The target is a nucleotidyltransferase domain-containing protein from Actinomycetes.

Target sequence: MTSRPMVGVGMPAALHLEAFGREIDAAFGHLPYLVGTAAVGKQWRDVDVRLILPDEEFDTLFPAVDPEQPDGRWGLLCAALSELARQRTGLPVDFQIQRMSVANDRYPGPRLALGIHDRNGQ

Starting nanobody, numbered sequentially along its chain: QWQLVESGGGLVQAGGSLRLSCTASGFTFDPVVMGWYRQTAGNEREWVAFILLGGATAYADSVKGRFTISRDNAKNTVYLQMNSLKPEDTAVYYCAALARGTRLDSWGQGTPVTVSS

Backbone model:
Amino acid sequence: MTSRPMVGVGMPAALHLEAFGREIDAAFGHLPYLVGTAAVGKQWRDVDVRLILPDEEFDTLFPAVDPEQPDGRWGLLCAALSELARQRTGLPVDFQIQRMSVANDRYPGPRLALGIHDRNGQ
Amino acid sequence: QWQLVESGGGLVQAGGSLRLSCTASGFTFDPVVMGWYRQTAGNEREWVAFILLGGATAYADSVKGRFTISRDNAKNTVYLQMNSLKPEDTAVYYCAALARGTRLDSWGQGTPVTVSS
């Protein structure tokens, strides 16, 4: 039986997602993951991409914010990186940075690492 | 501890240019992300531009082609070159950075930019 790299994302967008994953890895030291419905099929509205960080690393980057004056850095960064991914791929990417414990609880299904394949793997 | 200091803001006529600088002090300048945000009166902050460790950049649609973000690691500095300024660019511009290690306060104080018609 064929082992397919087929996800709900076609070419060339899949190559551009891989390249985006390598840019994230270069910056954060971790590959992001394709999750949600695009990870299992083609019936999706958004392409959910998650940078999943160990809880300690996440908390170092995004320490608790004052509830009366929330620091929107997480939200602004996620929006900016979603825009970068959209510009790179043409897909409606929803990029979020998440704590590993939250991601493991929220997304028990398959995860596809983005950035394992180089340009030659086309 | 390290802190960010923005400079380069001011009053400028529409069509003009400004170069904002953000200098990090206190630690090795090696943030995973640096970015510029702006806040207009009463509005939430919005991203303007960012640069990742590794060199990738992105820009908000409203500033593409007019603004350029760059970094000079020898000077511990990131820049925002703002050309063809418009009155709607009037805002307080903040530098922010995310670095590995403990950092509780990684926003700068902001540098006001006013673009007159």

All structures and effects described here were predicted, and none rests on a binding measurement.

## Mutant 1: Y59P and G101E

Combining Y59P in CDR2 with G101E in CDR3 weakened the modelled interaction relative to the starting nanobody. Tyr59 had only grazed target Gln87, and Gly101 target Thr60. The mutant had no reliable pose, and these marginal contacts did not reveal which substitution was responsible.

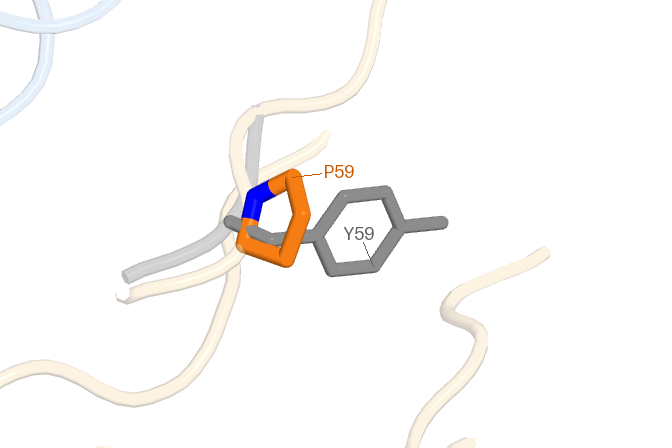
Y59P is shown with the old side chain gray and the new orange; target residues, blue elsewhere, are too distant to appear. Each close-up shows one of several predicted models, with close polar atoms joined by dashes; some don't hold up in repeat predictions, and the text doesn't count them.

## Mutant 2: L98R and R100S

The CDR3 pair L98R and R100S was strongly disfavored by the calculation. Leu98 had rested against target Phe62, Arg73 and Leu77, while Arg100 had hydrogen-bonded to the backbone of target Ala27 and Phe28. No dependable complex emerged. A positive charge among hydrophobic residues and beside Arg73 was plausibly costly, although L98R was never tested alone.

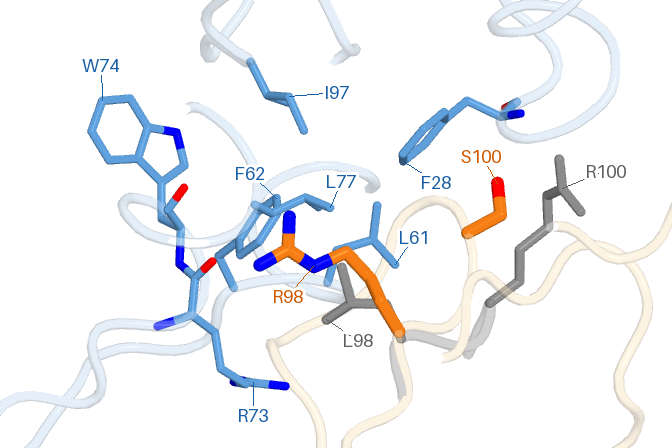
L98R and R100S are overlaid on the earlier pose, near target Phe28, Phe62, Arg73 and Leu77.

## Mutant 3: A56H and G101Y

A56H in CDR2 with G101Y in CDR3 was predicted to be highly deleterious. Ala56 had lightly touched target Glu23 and Arg88, and Gly101 target Thr60. The mutant could not be placed with confidence, perhaps because one or both sites lacked room for a ring.

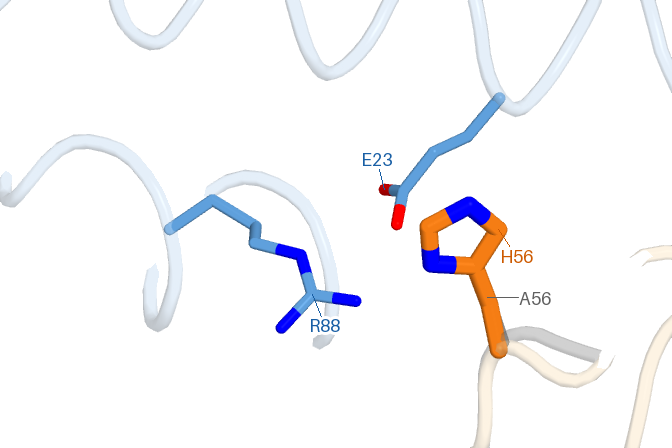
A56H is superimposed on the earlier pose beside target Glu23 and Arg88.

## Mutant 4: R100S

On its own, R100S was inferior to the starting nanobody by the score. Serine was probably too short to reproduce the hydrogen bonds from arginine to the backbone of target Ala27 and Phe28, and the pose became uncertain. The penalty was smaller than in mutant 2, suggesting that L98R had added harm there.

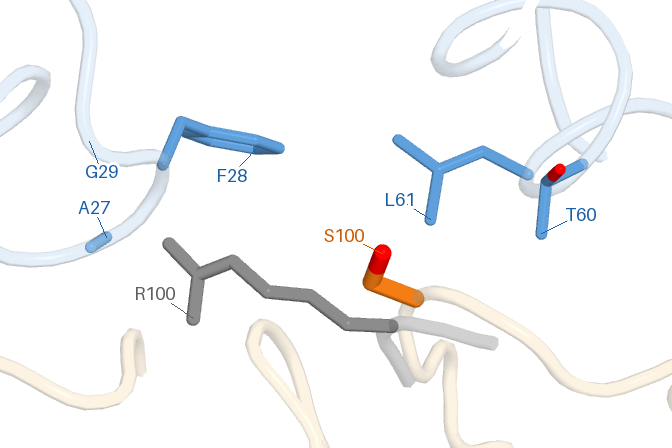
R100S is shown with target Ala27, Phe28, Gly29, Thr60 and Leu61.

## Mutant 5: L104G

L104G in CDR3 strengthened the modelled interaction, and this mutant became the current lead. Neither leucine nor glycine made a persistent target contact, so contacts did not explain the gain. Glycine may have allowed the loop a more suitable conformation.

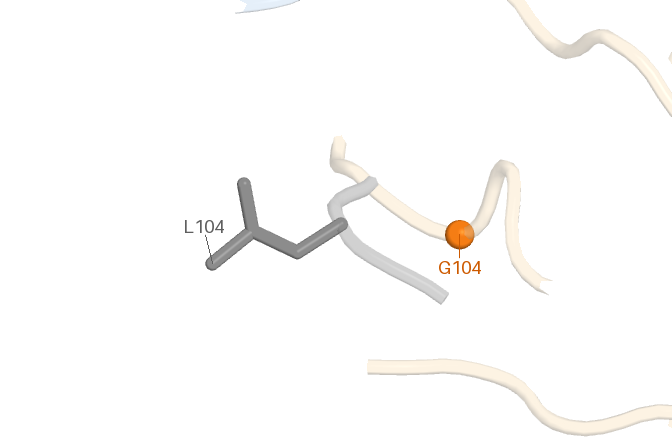
L104G is shown with the old binder overlaid on the new pose and no target residue within drawing distance.

## Mutant 6: A58I

Added to L104G, A58I in CDR2 was favored by the calculation and was carried forward. Alanine had contacted target Leu84; isoleucine reached Ala80 as well, and binder Phe50 gained contact with target Leu77. The larger aliphatic group probably covered the hydrophobic face of this helix more fully.

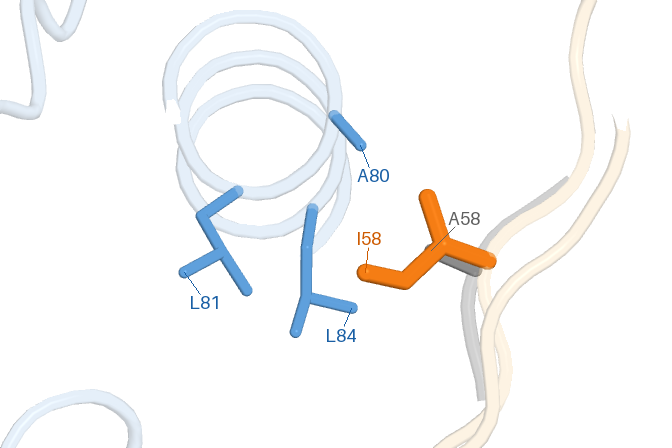
A58I appears beside target Ala80, Leu81 and Leu84.

## Mutant 7: L52F

With L52F in CDR2, the modelled interaction became much weaker than that of the current lead. Leu52 had lain against target Ala27 and Leu81, whereas phenylalanine gave no trustworthy pose. Both side chains are hydrophobic, so size or shape was the likely difficulty.

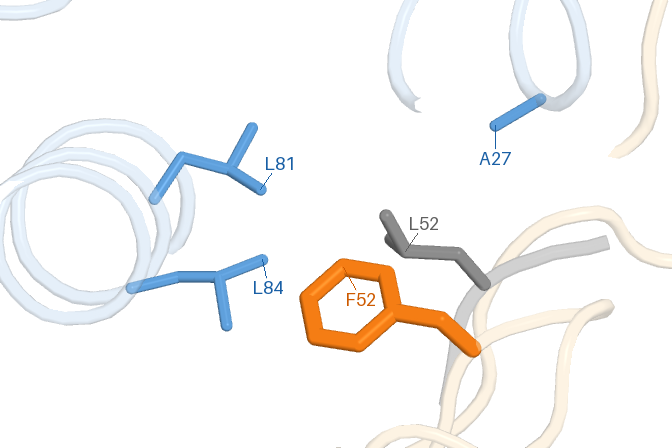
L52F is drawn with target Ala27, Leu81 and Leu84.

## Mutant 8: R103F

The CDR3 substitution R103F was predicted to be neutral and was not retained. Arg103 had skimmed target Asp59, while phenylalanine settled against Thr60 and Pro63. Binder Arg100 also gained a salt bridge to target Glu57, along with packing and a backbone hydrogen bond at Phe28. These added contacts brought no net advantage.

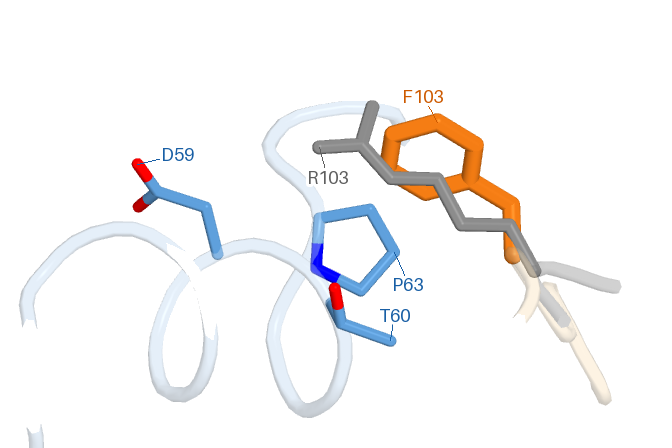
R103F is shown near target Asp59, Thr60 and Pro63.

## Mutant 9: V32G and T102V

V32G in CDR1 with T102V in CDR3 was superior by the score, and both joined A58I and L104G in the current lead. Val32 had packed against target Ala27 and Phe28, whereas glycine only brushed Ala27. Val102 lightly met target Thr60 and Leu61, where threonine had lacked a stable contact.

Elsewhere, binder Tyr37 gained a hydrogen bond to the backbone of target Arg73, Arg100 a salt bridge to target Glu57, and Gly104 a main-chain hydrogen bond with target Thr60. Binder Leu52, Leu53 and Leu98 lost packing against target Leu81, Ala27 and Arg73, respectively. The nanobody appeared to have shifted, but neither substitution could be credited separately.

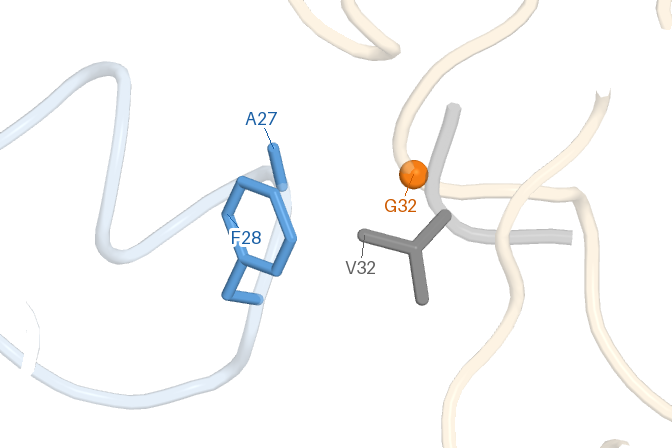
V32G appears with target Ala27 and Phe28.

## Mutant 10: T57P

The calculation strongly disfavored T57P in CDR2. Both residues made only glancing contact with target Leu84, but binder Tyr37 lost its hydrogen bond to target Arg73, and Phe50 its packing against target Leu77. Proline restricts the backbone and lacks an amide hydrogen, so it may have distorted the surrounding binding surface.

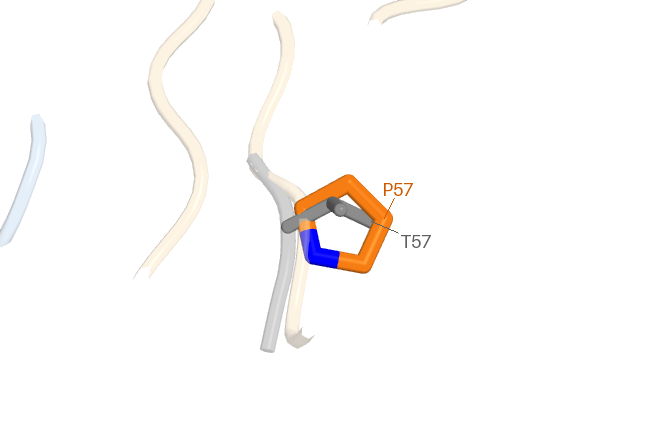
T57P is shown with no target residue near enough to draw.

## Mutant 11: V102I

V102I left the modelled interaction essentially unchanged, and valine was kept. Both side chains sat at the fringe of target Thr60 and Leu61, where an extra carbon apparently offered little. Binder Leu98 lost contact with target Leu77, and Ser106 its backbone hydrogen bond to target Arg73, without evident cost.

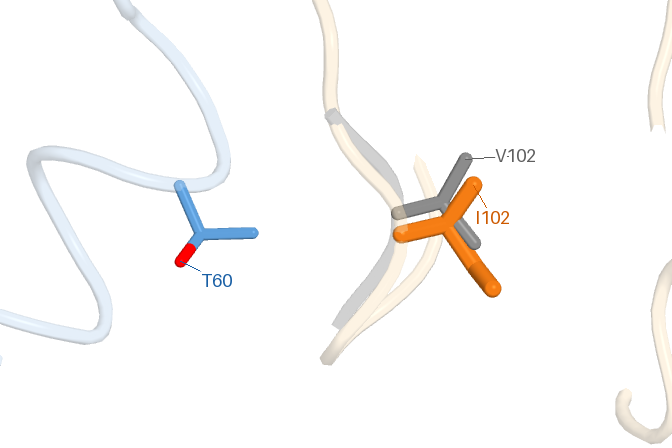
V102I is drawn beside target Thr60.

## Mutant 12: R100L

R100L was level with the current lead by the score and was not adopted. The salt bridge to target Glu57 gave way to leucine packing against the same residue. In this background, a positive charge at position 100 therefore seemed dispensable.

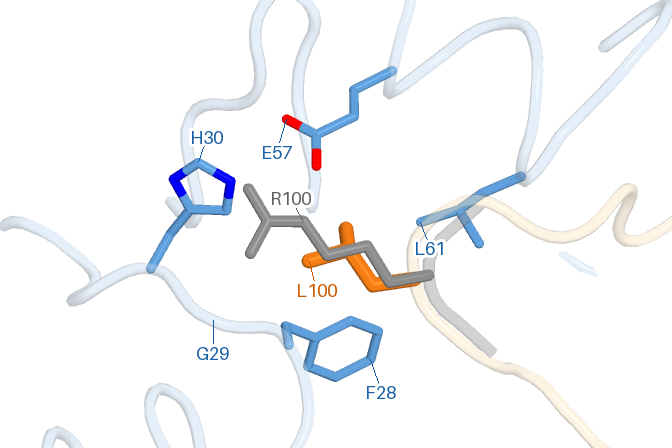
R100L is shown among target Phe28, Gly29, His30, Glu57 and Leu61.

## Mutant 13: F50M and R100Y

Together, F50M in CDR2 and R100Y in CDR3 greatly weakened the modelled interaction. Phe50 had covered target Leu77 and Ala80, and Arg100 had paired with target Glu57; the mutant had no well-defined pose. Since Leu100 had been tolerated, loss of the Phe50 ring or the bulk of tyrosine seemed a likelier cause than loss of charge.

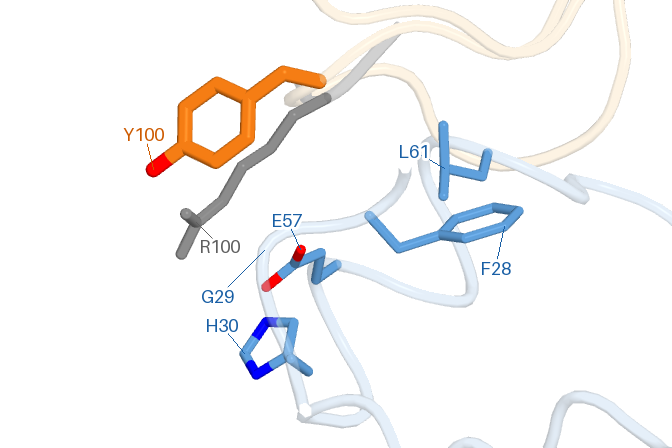
R100Y is overlaid on the earlier pose near target Phe28, His30, Glu57 and Leu61.

## Mutant 14: L52G

L52G was far inferior to the current lead by the score. Leu52 by now made only light contacts with target Glu23, Ala27, Leu81 and Leu84, yet removing its side chain left no credible pose. It may have shielded the space between two target helices or supported the shape of CDR2.

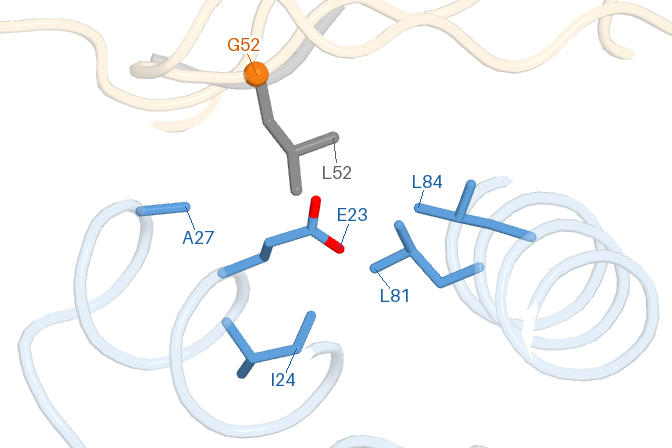
L52G is superimposed on the earlier pose with target Glu23, Ala27, Leu81 and Leu84.

## Mutant 15: A99L and R100S

The CDR3 combination of A99L and R100S was predicted to be deleterious. Leu99, like alanine, scarcely reached target Leu61, while Ser100 replaced the salt bridge to target Glu57 with a hydrogen bond. The result was consistent with the earlier serine penalty, although A99L may also have contributed.

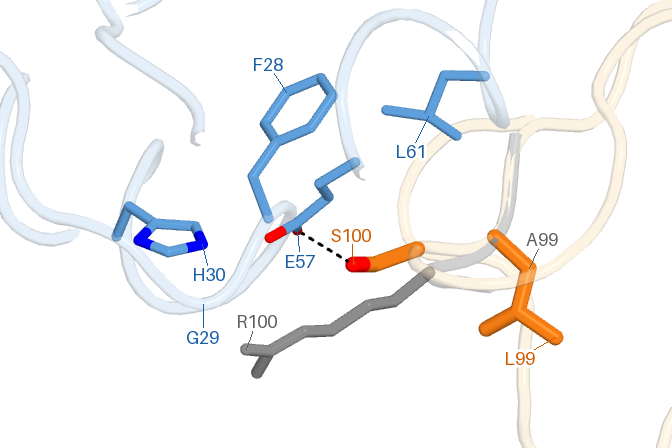
A99L and R100S appear with target Phe28, His30, Glu57 and Leu61.

## Mutant 16: D105F

D105F in CDR3 was disfavored by the calculation. Asp105 had rested on target Pro63; phenylalanine instead packed against Arg73 and Leu77, and its backbone hydrogen-bonded to Leu61 and Arg73. Binder Leu98 and Arg100 both gained contact with target Phe28.

However, binder Tyr37 lost its hydrogen bond to Arg73, Leu98 its packing against Leu77, and Arg100 its salt bridge. The ring apparently displaced interactions worth more than those it supplied.

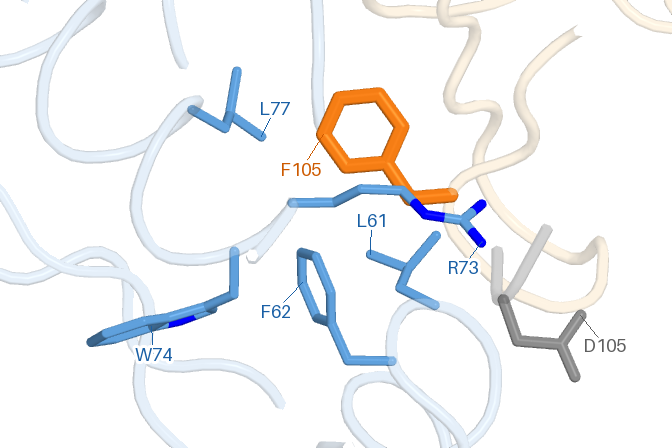
D105F is shown near target Leu61, Arg73 and Leu77, with the old binder overlaid on the new pose.

## Mutant 17: L52R

L52R was predicted to be strongly deleterious, leaving the current lead in place. Leucine's light contacts with target Glu23, Ala27, Leu81 and Leu84 gave way to an unresolved pose. Despite the nearby glutamate, a long, charged side chain probably suited this largely nonpolar site poorly.

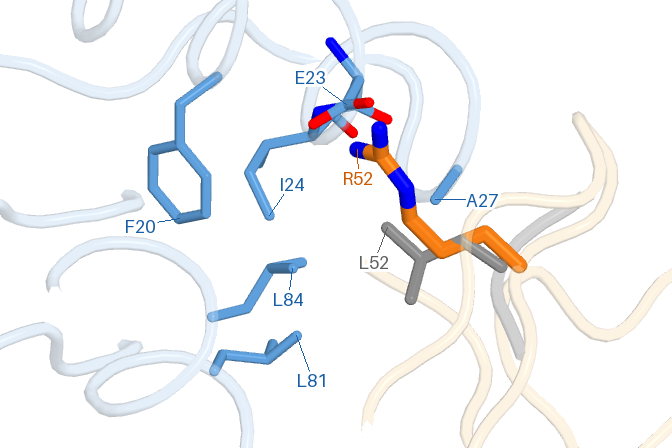
L52R is overlaid on the earlier pose among target Phe20, Glu23, Ala27, Leu81 and Leu84.

## What the predictions favored

The best design was mutant 9, which carried V32G, A58I, T102V and L104G and was far superior to the starting nanobody by the score.

Final sequence: QWQLVESGGGLVQAGGSLRLSCTASGFTFDPGVMGWYRQTAGNEREWVAFILLGGATIYADSVKGRFTISRDNAKNTVYLQMNSLKPEDTAVYYCAALARGVRGDSWGQGTPVTVSS

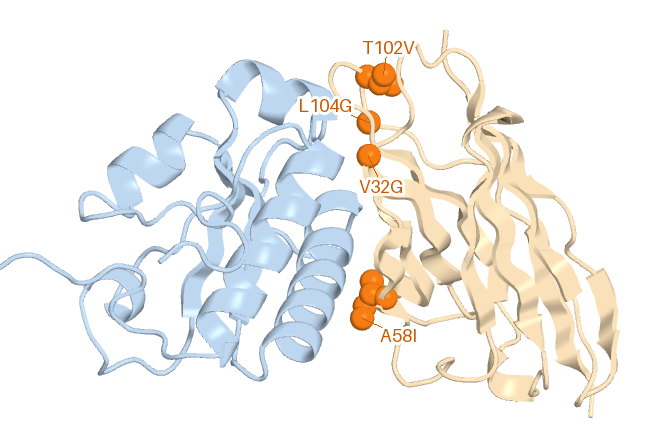
The final complex is shown with the target pale blue, the binder pale orange and the substituted side chains as orange spheres.

The predictions favored aromatic and aliphatic coverage of the target helix spanning Arg73 to Leu84. Binder Tyr37, Trp47 and Trp107 in the framework, Phe50 and Ile58 in CDR2, and Leu98 in CDR3 supplied most of it, while Val33 met target Phe28. Isoleucine was preferred to alanine at position 58, and leucine at 52 was much preferred to phenylalanine, glycine or arginine.

CDR3 added backbone hydrogen bonds from Gly104 to target Thr60 and Arg73 and from Ser106 to Arg73, with binder Arg103 and Asp105 resting on target Pro63. The calculation favored glycine at binder position 104, arginine or leucine over serine at 100, and Gly32 with Val102 as a pair.

By these predictions, the changes to avoid were replacement of Leu52, proline at 57, phenylalanine at 105 and probably arginine at 98. The pairs Y59P/G101E, A56H/G101Y and F50M/R100Y were also disfavored, though their members were not tested separately.